# Minibinder variants against ribosomal protein bS18-alanine N-acetyltransferase

The site on [ribosomal protein bS18]-alanine N-acetyltransferase posed a mixed chemical problem. Positively charged arginines shared the surface with glycines, alanines, leucines and a tryptophan, so a binder had to accommodate both charge and nonpolar patches. The starting point was a 63-residue minibinder. All structures and binding effects described here were computed, and none was measured.

Target sequence: MPATPHDVAALAALHGASFHRGWDEAEFADMLGRTDTLVHVMRRGRAVVGFVASRIAADESEILSIALQPSERGRGLSGALLRSHLGHLAGRGVKTVFLDVEEHNRPALALYARLGFRQVGRRERYYRDPAGAQTAALVLRRDLW

Starting binder: ELTPEEKEADEFADELLDWYIRKVRQSQRQYGTATEEALESYREELRARFKEKFPNVDYEFFF

Each variant was built on the baseline, the best design up to that point, and compared with it. Mutations always refer to the binder.

## 1. Glu1→Met

Glu1, at the binder's N-terminus, had no stable contact with the target. The Glu1→Met variant looked like neither a better nor a worse binder in the prediction, and the baseline stood. Methionine only grazed target Gly74, probably too little to matter, and binder Arg25 lost its hydrogen bond to the target's Ala90 backbone.

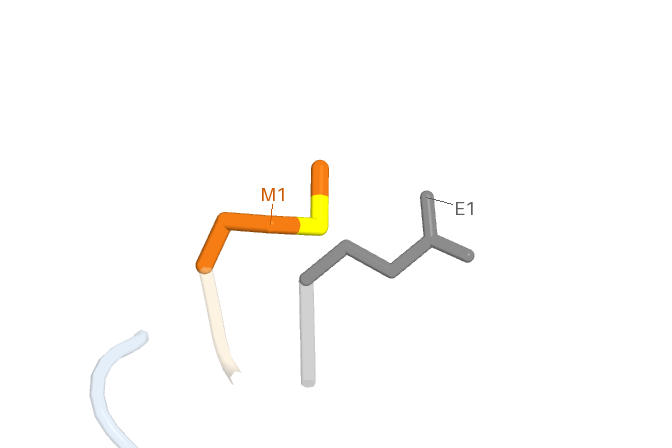
Glu1→Met, with no target residue near enough to draw; close-ups show the old side chain in gray, the new one in orange and target residues in blue. Here and below, any dashes link polar atoms that lie close in one sampled model; the text goes by what most predictions agree on, which may be fewer bonds.

## 2. Arg43→Lys

Arg43, in helix 2, brushed target His88. Arg43→Lys seemed to leave predicted affinity intact and was not adopted. Lysine kept the charge and the faint contact. Elsewhere, binder Asp14 gained a salt bridge to target Arg114 and binder Arg25 met target Lys95, without evident benefit.

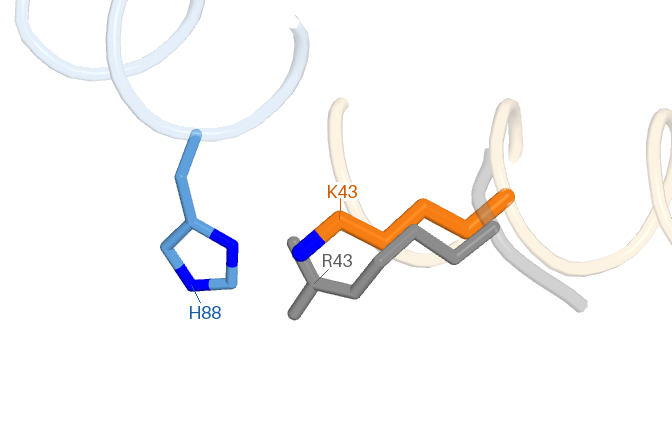
Arg43→Lys beside target His88.

## 3. Leu17→Ile

Leu17, in helix 1, lay against target Arg83. Leu17→Ile was predicted to render the binder less potent at binding and was dropped. No reliable bound structure emerged. Isoleucine branches next to the backbone, which may have suited both the helix and the available space less well.

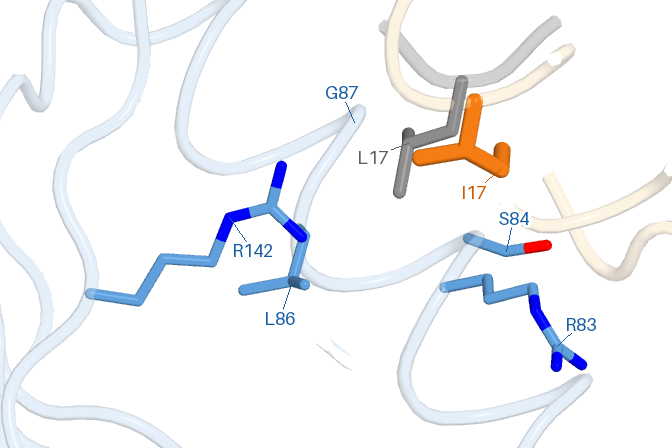
Leu17→Ile with target Arg83, Ser84, Leu86, Gly87 and Arg142.

## 4. Arg43→Pro

Arg43 had only its light contact with target His88. With Arg43→Pro on the binder, modelled binding went sharply down, and the baseline stayed. The variant could not be placed with confidence. Since lysine was tolerated, the likely cause was proline disrupting helix 2, as it lacks a backbone hydrogen-bond donor.

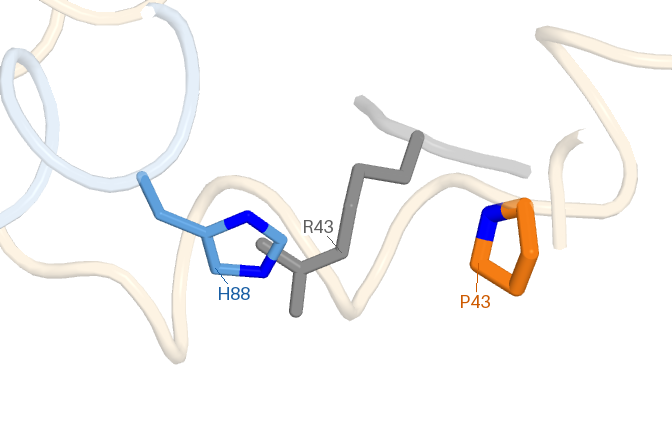
Arg43→Pro, laid onto the earlier design's pose, near target His88.

## 5. Ala13→Val

Ala13, in helix 1, rested on target Arg83. When Ala13→Val was introduced, computed binding weakened greatly, and the mutation was discarded. The binding geometry became uncertain. Valine's extra methyl groups plausibly crowded the arginine where the helix approached it closely.

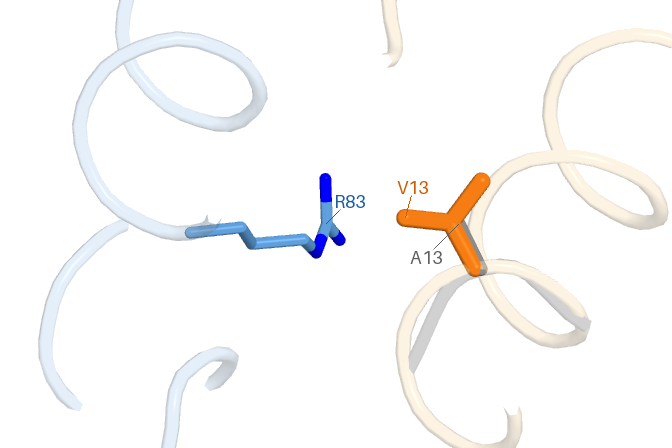
Ala13→Val against target Arg83.

## 6. Thr33→Pro

Thr33 sat in the loop between the helices, with no lasting target contact. The binder was modified through Thr33→Pro, and its predicted affinity fell, leaving the baseline in place. No dependable complex was obtained. Contacts did not explain this, though proline may have constrained the turn unfavorably.

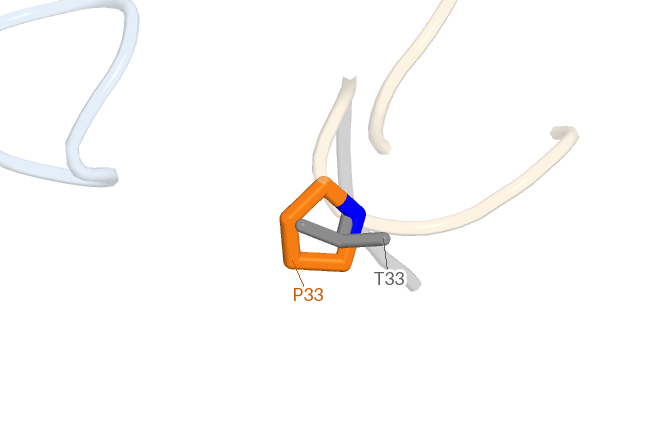
Thr33→Pro, with no target residue close enough to draw.

## 7. Leu39→Ser

Leu39, in helix 2, covered target Gly91. The Leu39→Ser variant looked like a worse binder in the model and was set aside. Serine hardly reached the glycine. Because glycine has no side chain, contact there probably depended on the binder supplying nonpolar bulk.

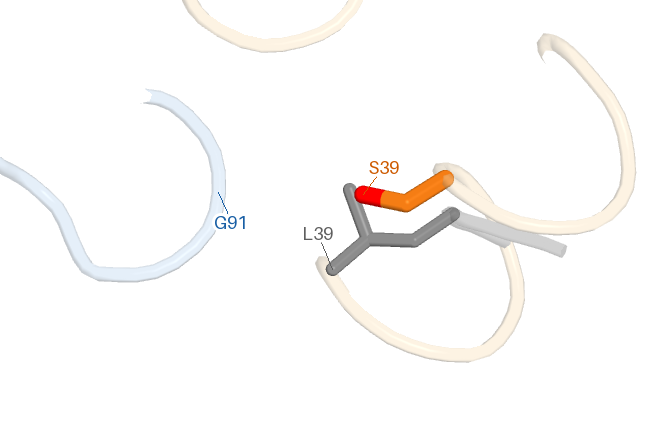
Leu39→Ser opposite target Gly91.

## 8. Leu17→Tyr

Leu17 still leaned on target Arg83. Leu17→Tyr seemed to diminish predicted affinity severely and was not kept. There was no trustworthy bound arrangement to inspect. Together with the isoleucine result, this suggested a space fitted to leucine's shape and too tight for an aromatic ring.

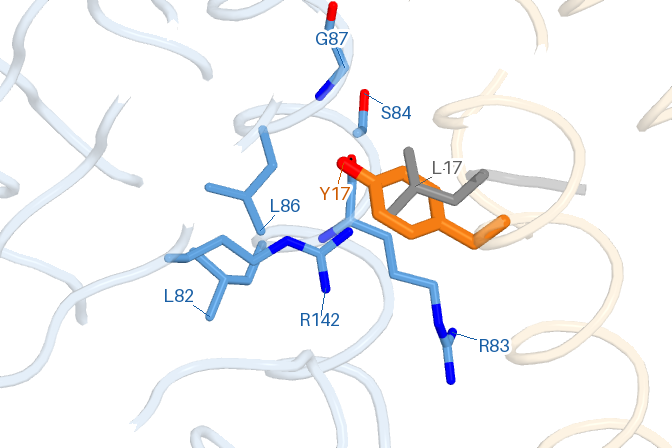
Leu17→Tyr among target Leu82, Arg83, Ser84, Leu86, Gly87 and Arg142.

## 9. Arg25→Ala

Arg25, in helix 1, hydrogen-bonded to the backbone of target Ala90, Val94 and Leu144. Arg25→Ala was expected to make the binder less potent, so arginine stayed. Alanine packed against target Trp145, and binder Asp14 paired with target Arg114, but these gains apparently did not repay the lost hydrogen bonds.

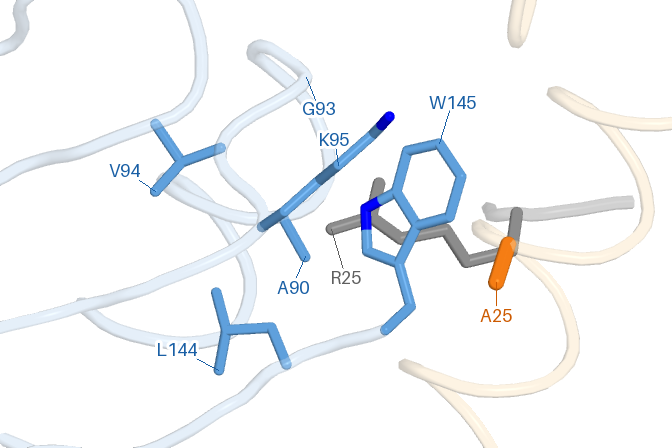
Arg25→Ala with target Ala90, Gly93, Val94, Lys95, Leu144 and Trp145.

## 10. Phe61→Gln

Phe61, in the C-terminal tail, lay on target Arg75 and Leu77. With Phe61→Gln, predicted binding went up, and this variant became the baseline.

Glutamine hydrogen-bonded to the target's Arg75 backbone, which likely suited that loop better than a ring unable to make such a bond. Binder Leu2, Asp14 and Arg25 gained contacts with target Arg75, Arg114 and Lys95, respectively. Meanwhile, binder Asp10 lost its backbone hydrogen bond with target Arg83, and Arg25 lost its bond to target Ala90.

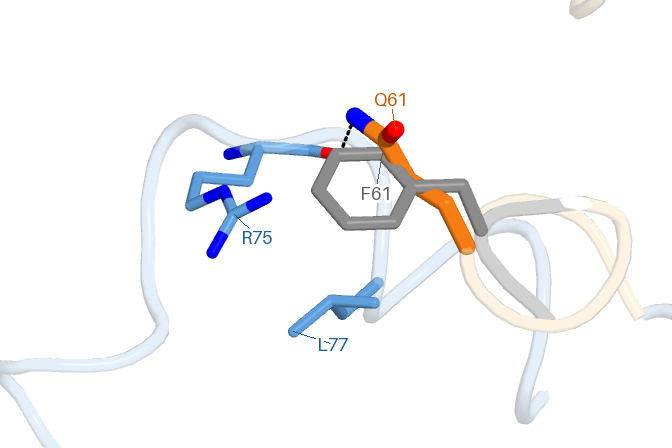
Phe61→Gln beside target Arg75 and Leu77.

## 11. Ile21→Tyr

Ile21, in helix 1, nestled against target Leu144. Once Ile21→Tyr was introduced, modelled binding weakened greatly, and isoleucine was retained. The variant had no convincing placement. Tyrosine was probably too long for this nonpolar spot.

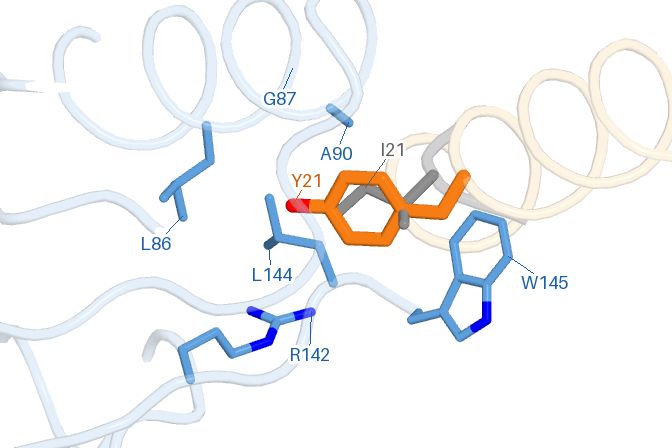
Ile21→Tyr among target Leu86, Gly87, Ala90, Arg142, Leu144 and Trp145.

## 12. Tyr20→Arg

Tyr20, in helix 1, lay over target Gly87. With the binder modified through Tyr20→Arg, computed affinity fell steeply, and the baseline held. The complex could not be modelled reliably. Arginine likely sacrificed a flat cover for the glycine while adding positive charge to a face already meeting arginines.

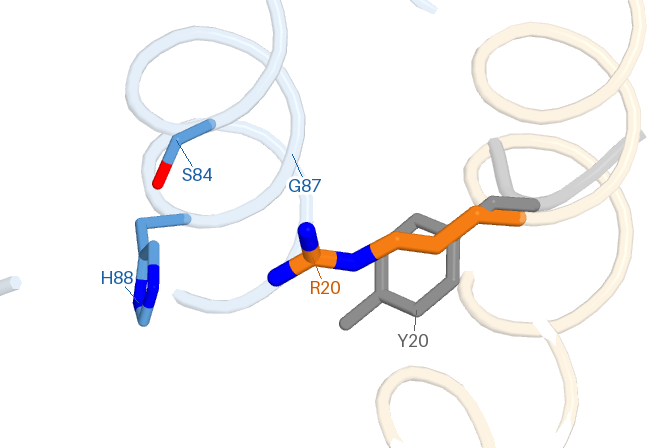
Tyr20→Arg near target Ser84, Gly87 and His88.

## 13. Gln28→Ile

Gln28, late in helix 1, hydrogen-bonded to the backbone of target Ala90. The Gln28→Ile variant looked like a better binder in the prediction and became the baseline, alongside Gln61. Isoleucine packed against target Trp145, while binder Arg25 lost contact with target Lys95. Covering the indole ring seemed worth more than the hydrogen bond given up.

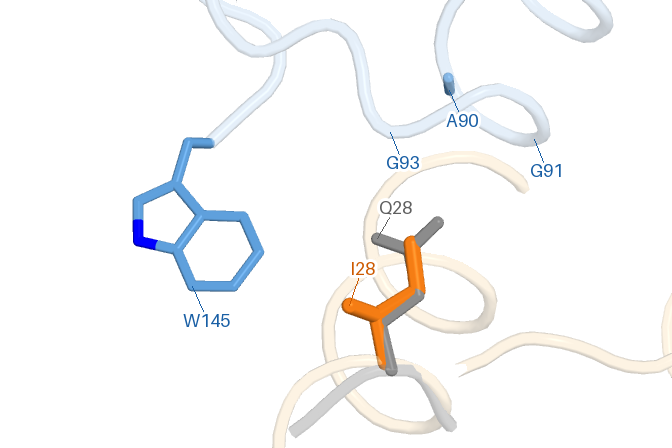
Gln28→Ile with target Ala90, Gly91, Gly93 and Trp145.

## 14. Ala13→Pro

Ala13 remained against target Arg83. Ala13→Pro seemed to diminish modelled affinity drastically and was dropped. No credible bound structure resulted. Proline probably distorted helix 1 between binder Asp10 and Asp14, which both paired with that arginine. Like valine, it is also bulkier and less suited to a helix than alanine.

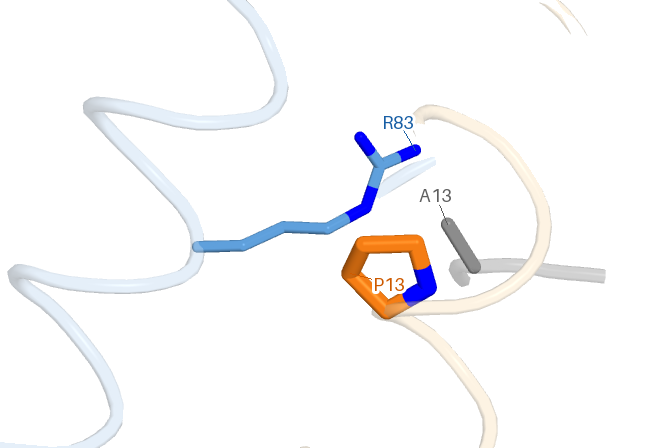
Ala13→Pro against target Arg83.

## 15. Gln61→Met

Gln61 hydrogen-bonded to the backbone of target Arg75. Gln61→Met was predicted to render the binder less potent, so glutamine stayed. Methionine merely skimmed target Arg75, Gly76, Leu77 and Ala80, and binder Leu2 lost its contact with Arg75. Both phenylalanine and methionine had now trailed glutamine, pointing to the amide's hydrogen bond as the useful feature.

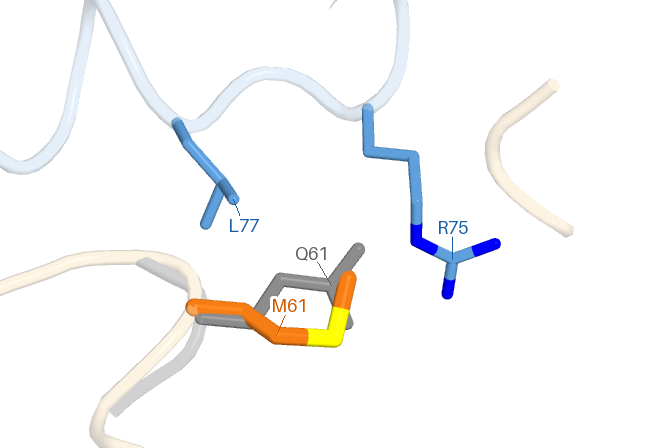
Gln61→Met beside target Arg75 and Leu77.

## 16. Arg25→Ala

In this baseline, Arg25 lay against target Trp145 and hydrogen-bonded to its backbone. With Arg25→Ala, computed binding went up, and the variant became the baseline, retaining Ile28 and Gln61.

Alanine kept the packing on Trp145. The same mutation had hurt the prediction in variant 9, but arginine had since lost its original backbone partners. With less to give up, and Ile28 now on the tryptophan, a small uncharged residue may have fitted better.

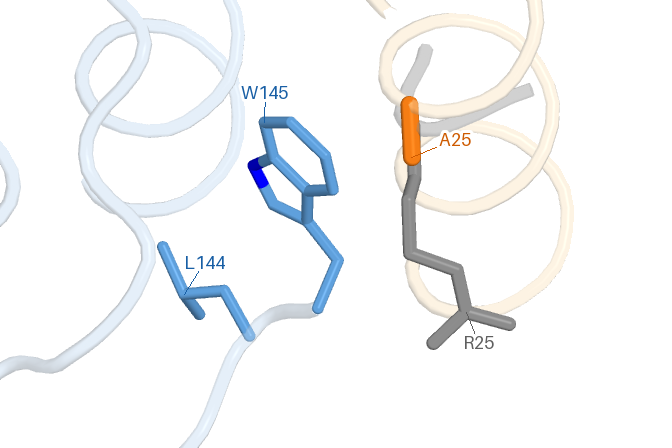
Arg25→Ala beside target Leu144 and Trp145.

## 17. Ala25→Lys

Ala25 rested on target Trp145. When Ala25→Lys was introduced, predicted binding weakened, and alanine was retained. Lysine also packed on Trp145, so contacts alone did not explain the difference. A long cationic side chain may have been a burden here without arginine's original hydrogen bonds.

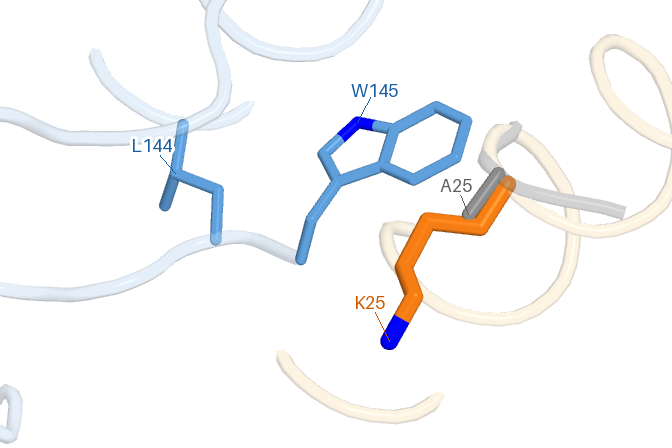
Ala25→Lys beside target Leu144 and Trp145.

## What the predictions favor at this site

The best design was variant 16, carrying Arg25→Ala + Gln28→Ile + Phe61→Gln. It was predicted to bind far better than the starting design, with a confidently modelled interface.

Final binder: ELTPEEKEADEFADELLDWYIRKVAQSIRQYGTATEEALESYREELRARFKEKFPNVDYEQFF

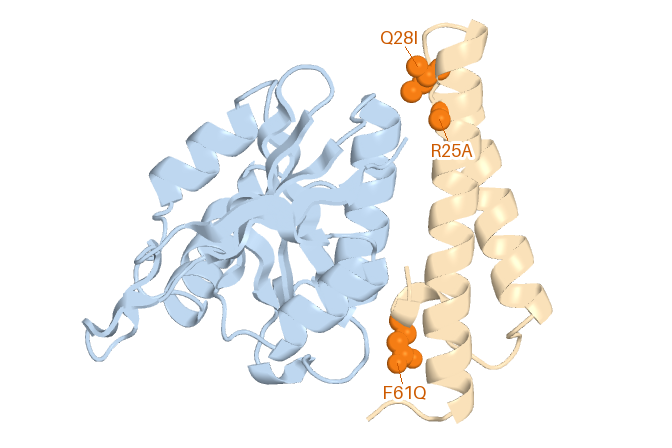
The whole final complex, with the target in pale blue, the binder in pale orange and side chains that differ from the start as orange spheres.

Helix 1 carried most of the interface. Its acidic residues met the target's positive charge: Asp10 and Asp14 paired with Arg83 and Arg114, and Asp18 with Arg142, although these binder positions were never varied. Alongside them, the predictions favored a small Ala13 against target Arg83, Leu17 on Arg83 and Leu86, and a compact Ile21 on Ala90, Leu144 and Trp145. The target's Gly87 and Gly91 were best covered by the binder's aromatic Tyr20 and nonpolar Leu39, while binder Val24 lay on target Ala90.

Around target Trp145, the models preferred nonpolar packing from Ile28 and, in that setting, Ala25, with binder Arg29 also touching the tryptophan. At the target's Arg75 loop they preferred a hydrogen-bonding Gln61, accompanied by binder Leu2. The tail's Phe62 and Phe63 added contacts to target Arg83.

The predictions argued against proline at binder positions 13, 33 and 43, β-branching at 13 and 17, and tyrosine at 17 and 21. They also disfavored serine at 39, nonpolar residues at 61, and positive charge at 20 or, once the original backbone hydrogen bonds were gone, at 25.